Our target is cytochrome c oxidase assembly factor 6, from Protostomia.

The target sequence: MSKSVGPISGKADREKCWGARDNYWNCLSRHEEKLGKEKASEKCAELRKPYESFCSRTWVKHFDRRREYLKFRAKVESGENPLPEEKEFKISGYKPESS

The starting nanobody, numbered sequentially like the target: QVQLVESGGGLVQPGGSLRLSCAASGFTLSEYSSNWYRQVPGQGLEWVTSIFTGGSIEYADSVKGRFTVSRDNPKSTVSLQMNSLKPEDTGVYYCMALNEDNVPIHHWGQGTQVTVSS

The two are predicted to dock like this:
Amino acid sequence: MSKSVGPISGKADREKCWGARDNYWNCLSRHEEKLGKEKASEKCAELRKPYESFCSRTWVKHFDRRREYLKFRAKVESGENPLPEEKEFKISGYKPESS
Amino acid sequence: QVQLVESGGGLVQPGGSLRLSCAASGFTLSEYSSNWYRQVPGQGLEWVTSIFTGGSIEYADSVKGRFTVSRDNPKSTVSLQMNSLKPEDTGVYYCMALNEDNVPIHHWGQGTQVTVSS
Repeated sequence: MSKSVGPISGKADREKCWGARDNYWNCLSRHEEKLGKEKASEKCAELRKPYESFCSRTWVKHFDRRREYLKFRAKVESGENPLPEEKEFKISGYKPESS
Repeated sequence: QVQLVESGGGLVQPGGSLRLSCAASGFTLSEYSSNWYRQVPGQGLEWVTSIFTGGSIEYADSVKGRFTVSRDNPKSTVSLQMNSLKPEDTGVYYCMALNEDNVPIHHWGQGTQVTVSS
């Protein structure tokens, strides 16, 4: 019996991709706060496999970017610094004050 | 050099409409997501809507069906059409551009006041 990894074209197929994405995202969210991004990614690696299997490569890239965007948005709304763990914000094309 | 400037705010009665504009300069707007946030009295910043570089649009549940965001990349402007306004929509509205490929690079405007009151 072949895997259900055919083209993402119907409602049921999209639900498999989104379900696997959500399982992976939930795992990352459970672990990132304690362990940080890199270690959480390692801990959730088993859930990334079905996510990459059910979702097209293009959709995986899209959803990975969307998750980073959504984390940024959540921090803005909470009043927290939305900077990445290890990286300072920089305004592209703008000359910053010494900060 | 990089700048976002909001305009179009004002005082309006409940049920009325306003159209906000956000003018971008110093960067290529089409390379960024365009976002509207508002600061509602007694609260922090609240996300309102986003239009992503690929053209997809998302709205907060509280504004769905009433607000419409649009972007004119050649004119480097983002617009927010706000219809059926409620007192709860009162706040300072900020536009923000976020680089989707290099989060967290972002630019913010200074905001425009919207007041919905009888």

Nobody has measured binding here, so every structure and outcome we discuss is a computed prediction.

## Mutant 1: positions 58 and 106

I'd call Glu58Tyr with His106Phe a predicted loser for binding the target. In the incumbent, our best design so far, CDR2's Glu58 forms a salt bridge with target Arg66, and CDR3's His106 rests against target Phe72 and Phe89. Tyrosine gives up the charge, which may be the cost, but the mutant has no reliable placement to inspect. We keep the starting design.

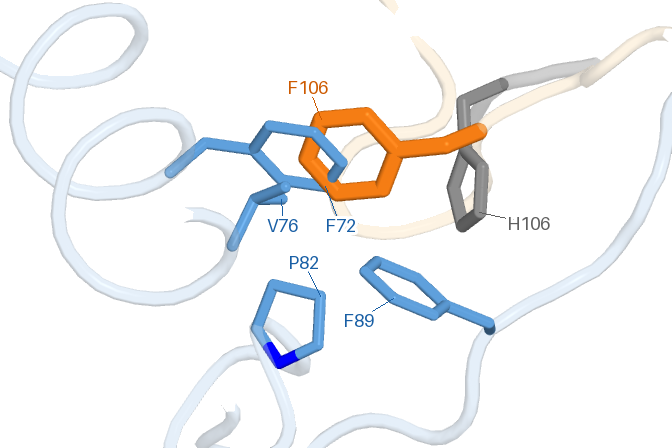
His106Phe overlaid on the incumbent's pose near target Phe72 and Phe89, with the old side chain gray, the new one orange and target residues blue. Here and below, any dashes link polar atoms that lie close in one sampled model; the text follows the consensus of the predictions, so the two can differ.

## Mutant 2: positions 52 and 58

According to the structural model, Phe52Trp with Glu58Tyr greatly decreases binding. The incumbent's Phe52, in CDR2, lies against target Arg66 and Tyr69, so both edits disturb partners of the same arginine. The larger ring may crowd that spot just as the salt bridge disappears, though no trustworthy pose emerges to confirm it.

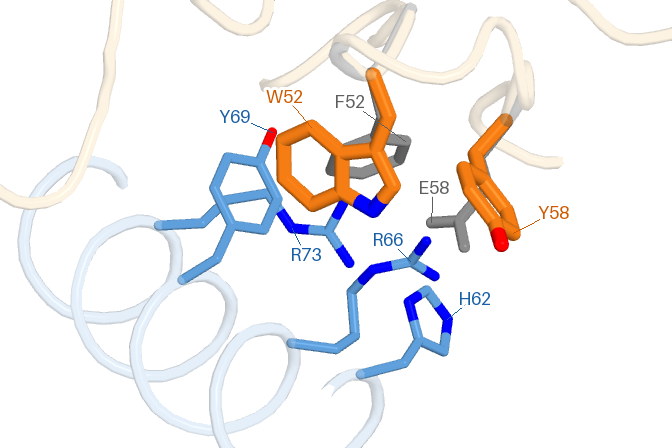
Phe52Trp and Glu58Tyr overlaid on the incumbent's pose, near target Arg66 and Tyr69.

## Mutant 3: positions 52 and 101

Next, Phe52Leu with Asp101Met. Predicted verdict: a large loss. Leucine is hydrophobic but lacks the flat face that Phe52 offers target Arg66 and Tyr69. Methionine cannot replace the salt bridge from Asp101, in CDR3, to target Arg65. The complex is too uncertain to say which matters more.

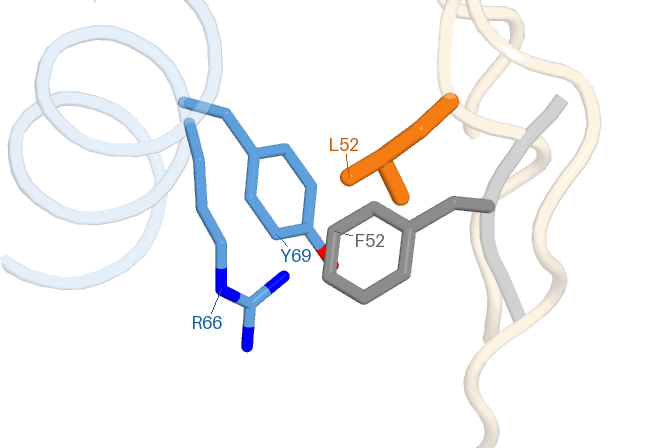
Phe52Leu beside target Arg66 and Tyr69.

## Mutant 4: positions 35 and 52

I'd call Asn35Tyr with Phe52Asp a heavy loser for predicted binding. Asn35, in CDR1, touches and hydrogen-bonds to target Tyr69, which Phe52 also contacts. Aspartate might seem a good partner for target Arg66, but I suspect that removing one ring and adding another spoils the fit around Tyr69. There is no dependable pose to check.

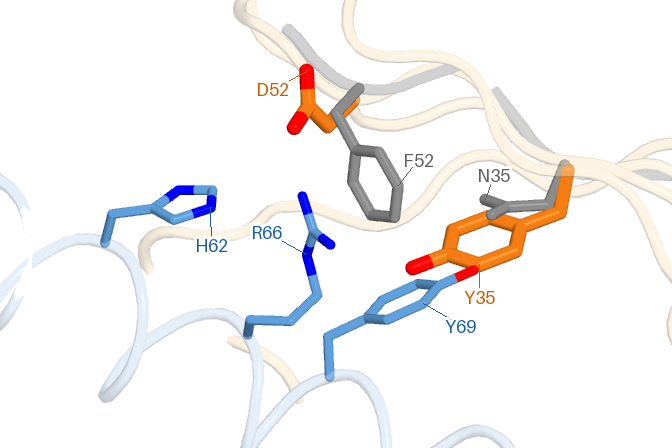
Asn35Tyr and Phe52Asp overlaid on the incumbent's pose, near target Arg66 and Tyr69.

## Mutant 5: positions 58 and 103

The model has Glu58Met with Val103Asn sharply decreasing binding. Methionine keeps a long side chain but no charge for target Arg66. Asparagine puts a polar amide where Val103, in CDR3, meets the ring of target Phe72. Either mismatch could explain why the nanobody finds no convincing position.

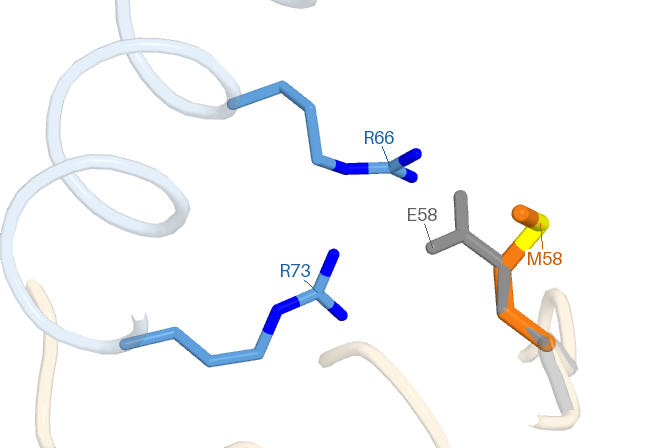
Glu58Met overlaid on the incumbent's pose, near target Arg66 and Arg73.

## Mutant 6: positions 101 and 102

Now Asp101Asn with Asn102Ser. Computed verdict: a loss. The binder's Asn102 has no persistent target contact, while Asp101 pairs with target Arg65. Asparagine preserves aspartate's shape without its charge, so I suspect the missing salt bridge. The pose is unresolved, however, and the serine could also alter the loop.

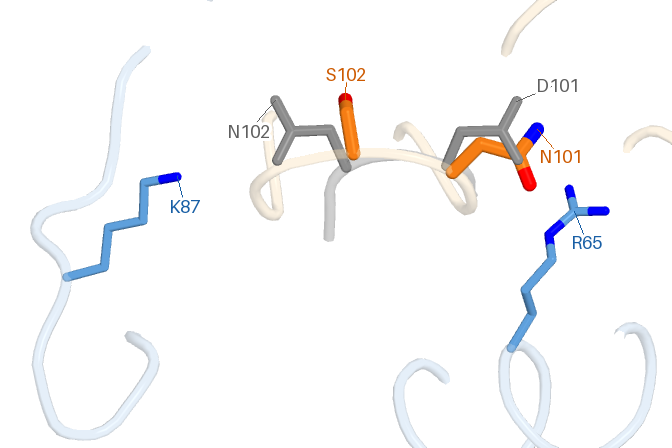
Asp101Asn and Asn102Ser overlaid on the incumbent's pose, near target Arg65 and Lys87.

## Mutant 7: positions 58 and 105

I'd expect Glu58Tyr with Ile105Ala to be a loser for binding. Ile105, in CDR3, makes no regular contact with the target, so suspicion falls on the lost bridge to target Arg66. Again we get no reliable pose, and trimming the isoleucine may have indirect effects.

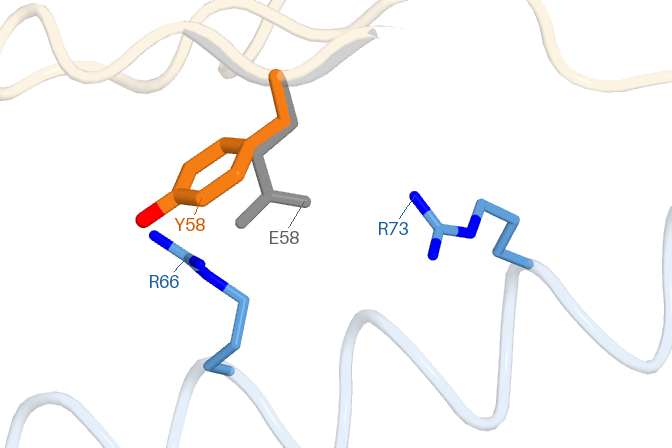
Glu58Tyr overlaid on the incumbent's pose, near target Arg66 and Arg73.

## Mutant 8: positions 58 and 98

According to the model, Glu58Pro with Leu98Tyr greatly weakens binding. Leu98, in CDR3, sits against target Tyr69 and Phe72, plausible neighbours for a new ring. Proline, though, removes the charge facing target Arg66 and constrains the backbone. With no credible complex, we cannot judge the tyrosine separately, and the starting design remains the incumbent.

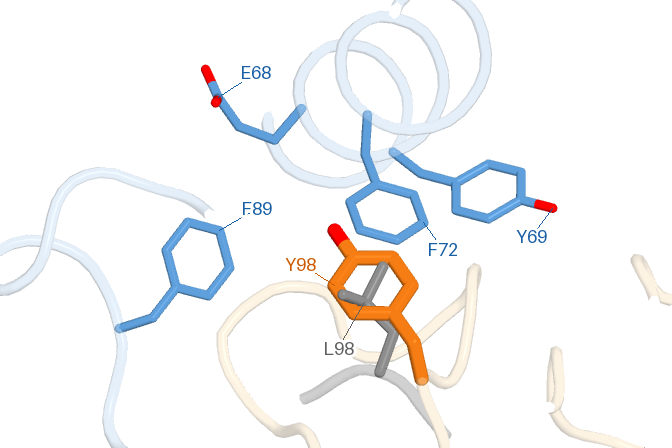
Leu98Tyr among target Glu68, Tyr69, Phe72 and Phe89.

## Mutant 9: positions 103 and 106

Take Val103Tyr with His106Asn. Predicted verdict: a gain. Where valine touched only target Phe72, Tyr103 lies against target Glu68, Tyr69 and Phe72, and hydrogen-bonds to the backbone at Arg65 and Tyr69. A ring tipped with a hydroxyl can do both jobs. The smaller Asn106 keeps target Phe72 but lets go of Phe89.

The pose also shifts. In the framework, Gln39 gains a hydrogen bond to the backbone of target Lys95, Leu45 reaches target Tyr94, and the binder's own Tyr94 meets target Ile91. Binder Phe52 loses touch with target Arg66. We cannot divide the credit, and both edits enter the incumbent.

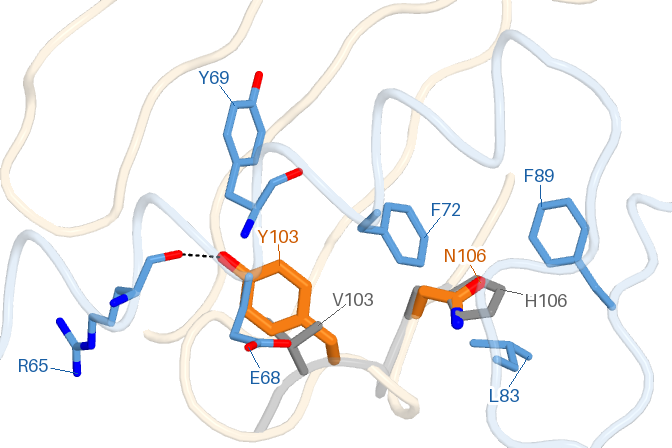
Val103Tyr and His106Asn, with the old binder overlaid on the new pose, near target Arg65, Glu68, Tyr69 and Phe72.

## Mutant 10: positions 50 and 52

I'd call Ser50Asn with Phe52Gln a big loser for predicted binding. In the incumbent, CDR2's Ser50 hydrogen-bonds to target Tyr69, and Phe52 leans on that same residue. Amides can form hydrogen bonds, but probably reproduce neither serine's short reach nor the ring's broad surface. The model offers no firm placement.

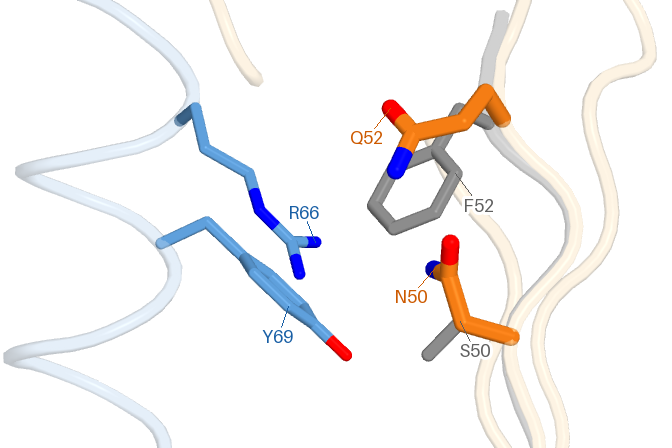
Ser50Asn and Phe52Gln overlaid on the incumbent's pose, near target Arg66 and Tyr69.

## Mutant 11: positions 98 and 104

According to the structural model, Leu98Tyr with Pro104Gly increases binding. Leu98 now touches only target Phe72, whereas Tyr98 spans Tyr69 and Phe72. Further along CDR3, proline's contacts with target Pro84 and Lys87 give way to a glycine that only grazes target Leu83 and Pro84.

Binder Asn35 regains its contact and hydrogen bond with target Tyr69, and framework Tyr37 adds another bond to it. Meanwhile, Gln39 and Tyr103 lose their bonds to the backbone of target Lys95 and Arg65, respectively. A better fit around Tyr69 may outweigh those losses, perhaps helped by a more flexible loop. Both edits carry forward. Notice that Leu98Tyr also appears in mutant 8: a losing pair does not condemn both members.

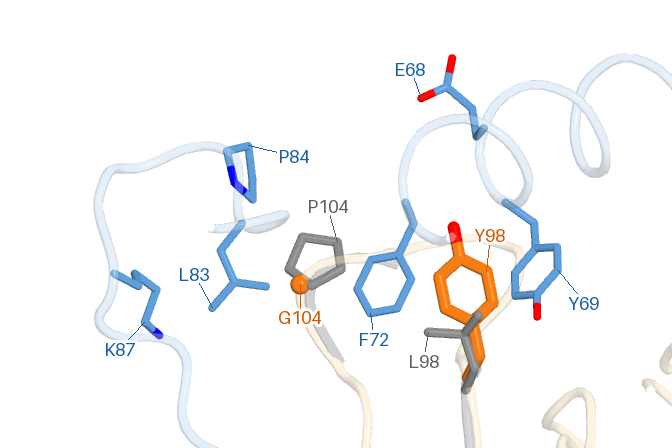
Leu98Tyr and Pro104Gly near target Tyr69, Phe72, Leu83 and Pro84.

## Mutant 12: positions 35 and 52

Next, Asn35Ala with Phe52Lys. Modelled verdict: a large loss. Alanine cannot make Asn35's hydrogen bond to target Tyr69. Lysine replaces a ring lying against target Tyr69 and Arg66 with a positive charge that the arginine may repel. These are inferences, since the mutant cannot be placed with confidence.

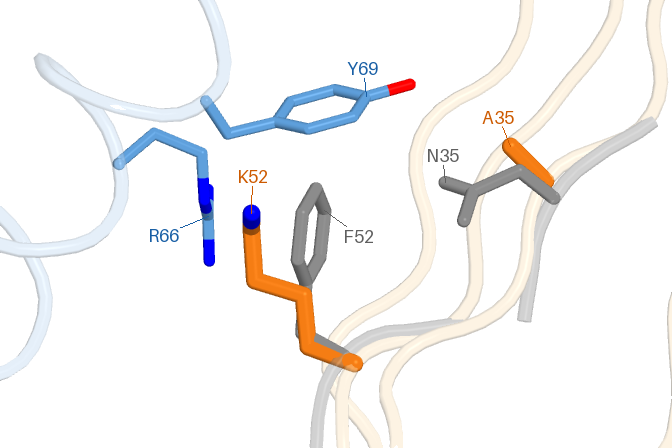
Asn35Ala and Phe52Lys overlaid on the incumbent's pose, near target Arg66 and Tyr69.

## Mutant 13: positions 29 and 104

I'd call Leu29Phe with Gly104Val a predicted winner for binding. Position 29, in CDR1, has no lasting target contact before or after. Val104, however, settles against Leu83, Pro84 and Lys87 in a target loop that glycine hardly reached, and binder Gln39 recovers its bond to the backbone of target Lys95. The added nonpolar surface is the likelier explanation, although Phe29 could help indirectly. Both edits join the incumbent.

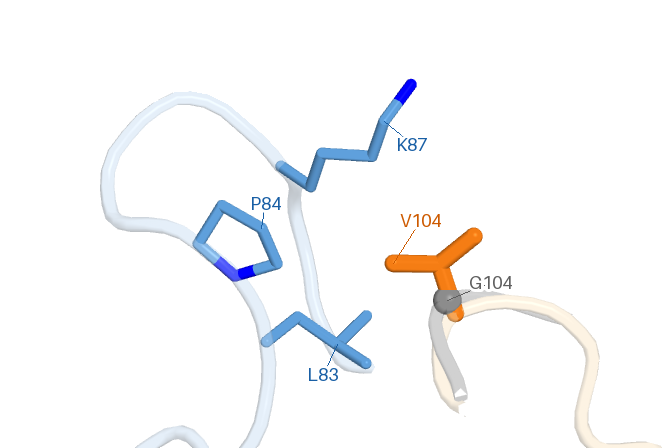
Gly104Val beside target Leu83, Pro84 and Lys87.

## Mutant 14: positions 105 and 106

In the model, Ile105Lys with Asn106Tyr greatly decreases binding. Position 105 still makes no consistent target contact. Tyr106 keeps asparagine's contact with target Phe72 and adds Leu83, but the pose moves. Binder Tyr103, which has come to rest on those same two residues, loses both, and Gln39 loses its bond to target Lys95. The new ring may be displacing a useful neighbour.

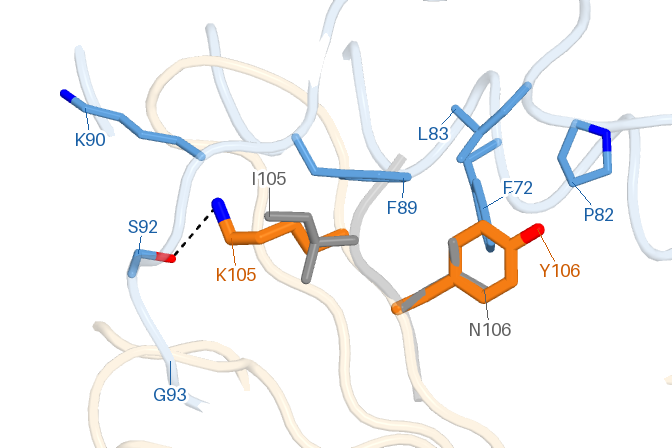
Ile105Lys and Asn106Tyr, with the old binder overlaid on the new pose, near target Phe72, Leu83 and Phe89.

## Mutant 15: positions 52 and 104

Now Phe52Thr with Val104Lys. Predicted verdict: a large loss. Threonine is probably too small to cover target Arg66 and Tyr69 as Phe52 does. Lysine brings a positive charge to where Val104 nestles against target Leu83, Pro84 and the like-charged Lys87. No dependable pose separates these possibilities.

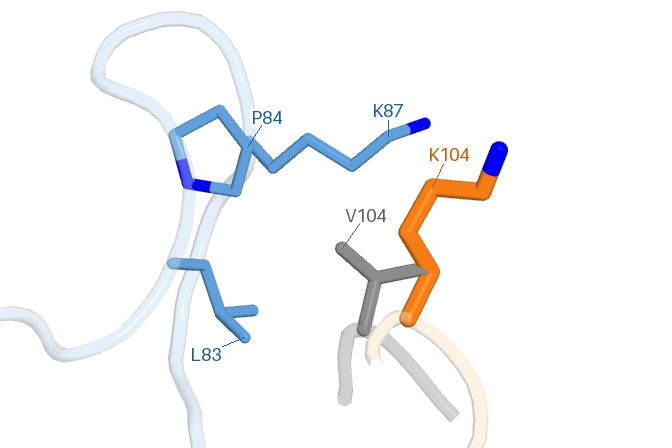
Val104Lys overlaid on the incumbent's pose, near target Leu83, Pro84 and Lys87.

## Mutant 16: positions 101 and 106

I'd call Asp101Val with Asn106Gln a loser for predicted binding. Val101 merely brushes target Arg65, and both its predecessor's salt bridge and that of neighbouring Glu100 disappear. The longer Gln106 keeps target Phe72 and reaches Phe89, but binder Tyr103 comes away from target Phe72 and Leu83. The extra reach apparently cannot make up for these losses.

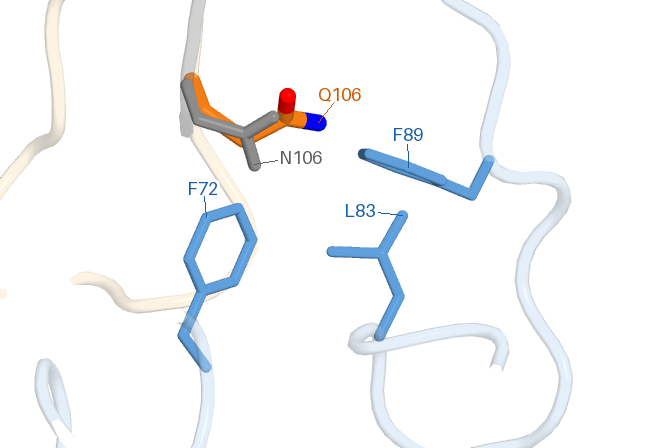
Asn106Gln near target Phe72, Leu83 and Phe89.

## Mutant 17: positions 53 and 98

According to the structural model, Thr53Ser with Tyr98Trp decreases binding. Position 53, in CDR2, only skims target Arg65 either way. Trp98 retains tyrosine's contacts with target Tyr69 and Phe72 and adds Glu68. But binder Tyr103 trades target Phe72 and Leu83 for Glu68, and binder Ser56 loses a hydrogen bond to target Arg66. The double ring may simply take too much room.

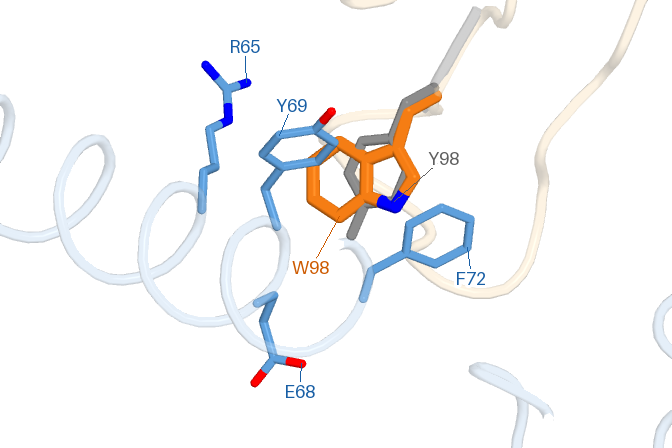
Tyr98Trp among target Arg65, Glu68, Tyr69 and Phe72.

## Mutant 18: positions 96 and 106

Take Met96Ile with Asn106Ile. Computed verdict: a large loss. Both CDR3 residues touch target Phe72 in the incumbent. Isoleucine is hydrophobic, but it branches close to the backbone and may fit this ring less well than flexible methionine or compact asparagine. The pose is too uncertain to tell, and the incumbent stays.

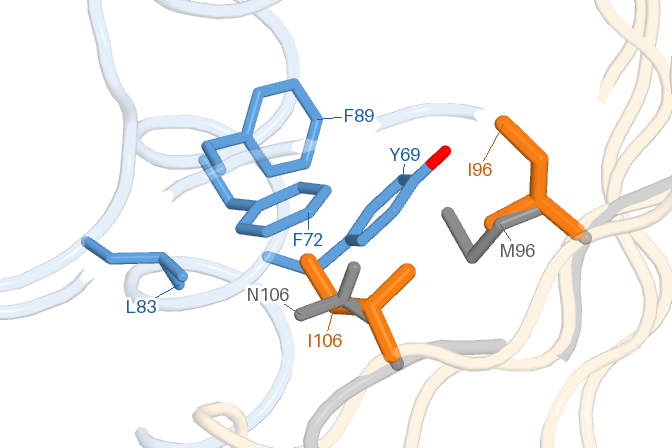
Met96Ile and Asn106Ile overlaid on the incumbent's pose, near target Tyr69, Phe72, Leu83 and Phe89.

## What this target wants

The best design is mutant 13, carrying Leu29Phe, Leu98Tyr, Val103Tyr, Pro104Val and His106Asn. It is predicted to bind far better than the start, with moderate confidence in its interface.

Its sequence: QVQLVESGGGLVQPGGSLRLSCAASGFTFSEYSSNWYRQVPGQGLEWVTSIFTGGSIEYADSVKGRFTVSRDNPKSTVSLQMNSLKPEDTGVYYCMAYNEDNYVINHWGQGTQVTVSS

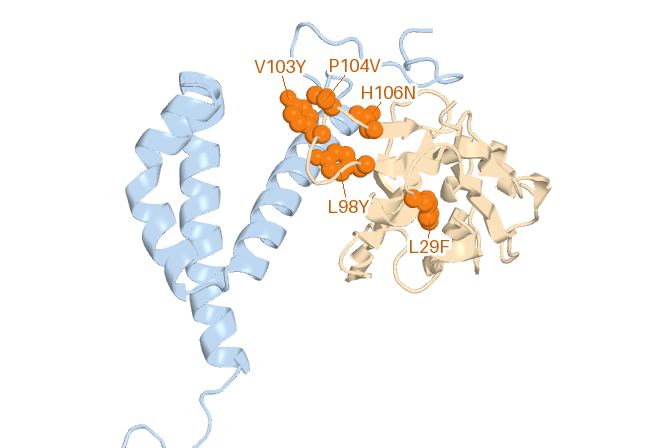
The final complex, with the target pale blue, the binder pale orange and the side chains that differ from the start as orange spheres.

The predictions favor a binder that surrounds Tyr69 and Phe72 on the target's helix. Tyr69 takes hydrogen bonds from binder Asn35, Tyr37 and Ser50, and aromatic contact from Phe52 and Tyr98. Phe72 is covered by binder Met96, Tyr98, Tyr103 and a small polar Asn106.

They also favor acids facing the target's arginines: Glu58 for Arg66, and Glu100 and Asp101 for Arg65. A compact hydrophobic Val104 suits the target loop at Leu83 and Pro84. The framework completes the interface, with Tyr37, Leu45, Trp47 and Trp108 along target Arg73 and Val76, and Gln39 and binder Tyr94 reaching the stretch from target Ile91 to Lys95.

The predictions argue against neutralizing Glu58 or Asp101, replacing Phe52, putting lysine at 104, or going larger than tyrosine at 98 or asparagine at 106. Every mutant pairs two edits, so these are patterns rather than isolated effects. Here, added bulk seems to pay only when the neighbouring side chains still fit.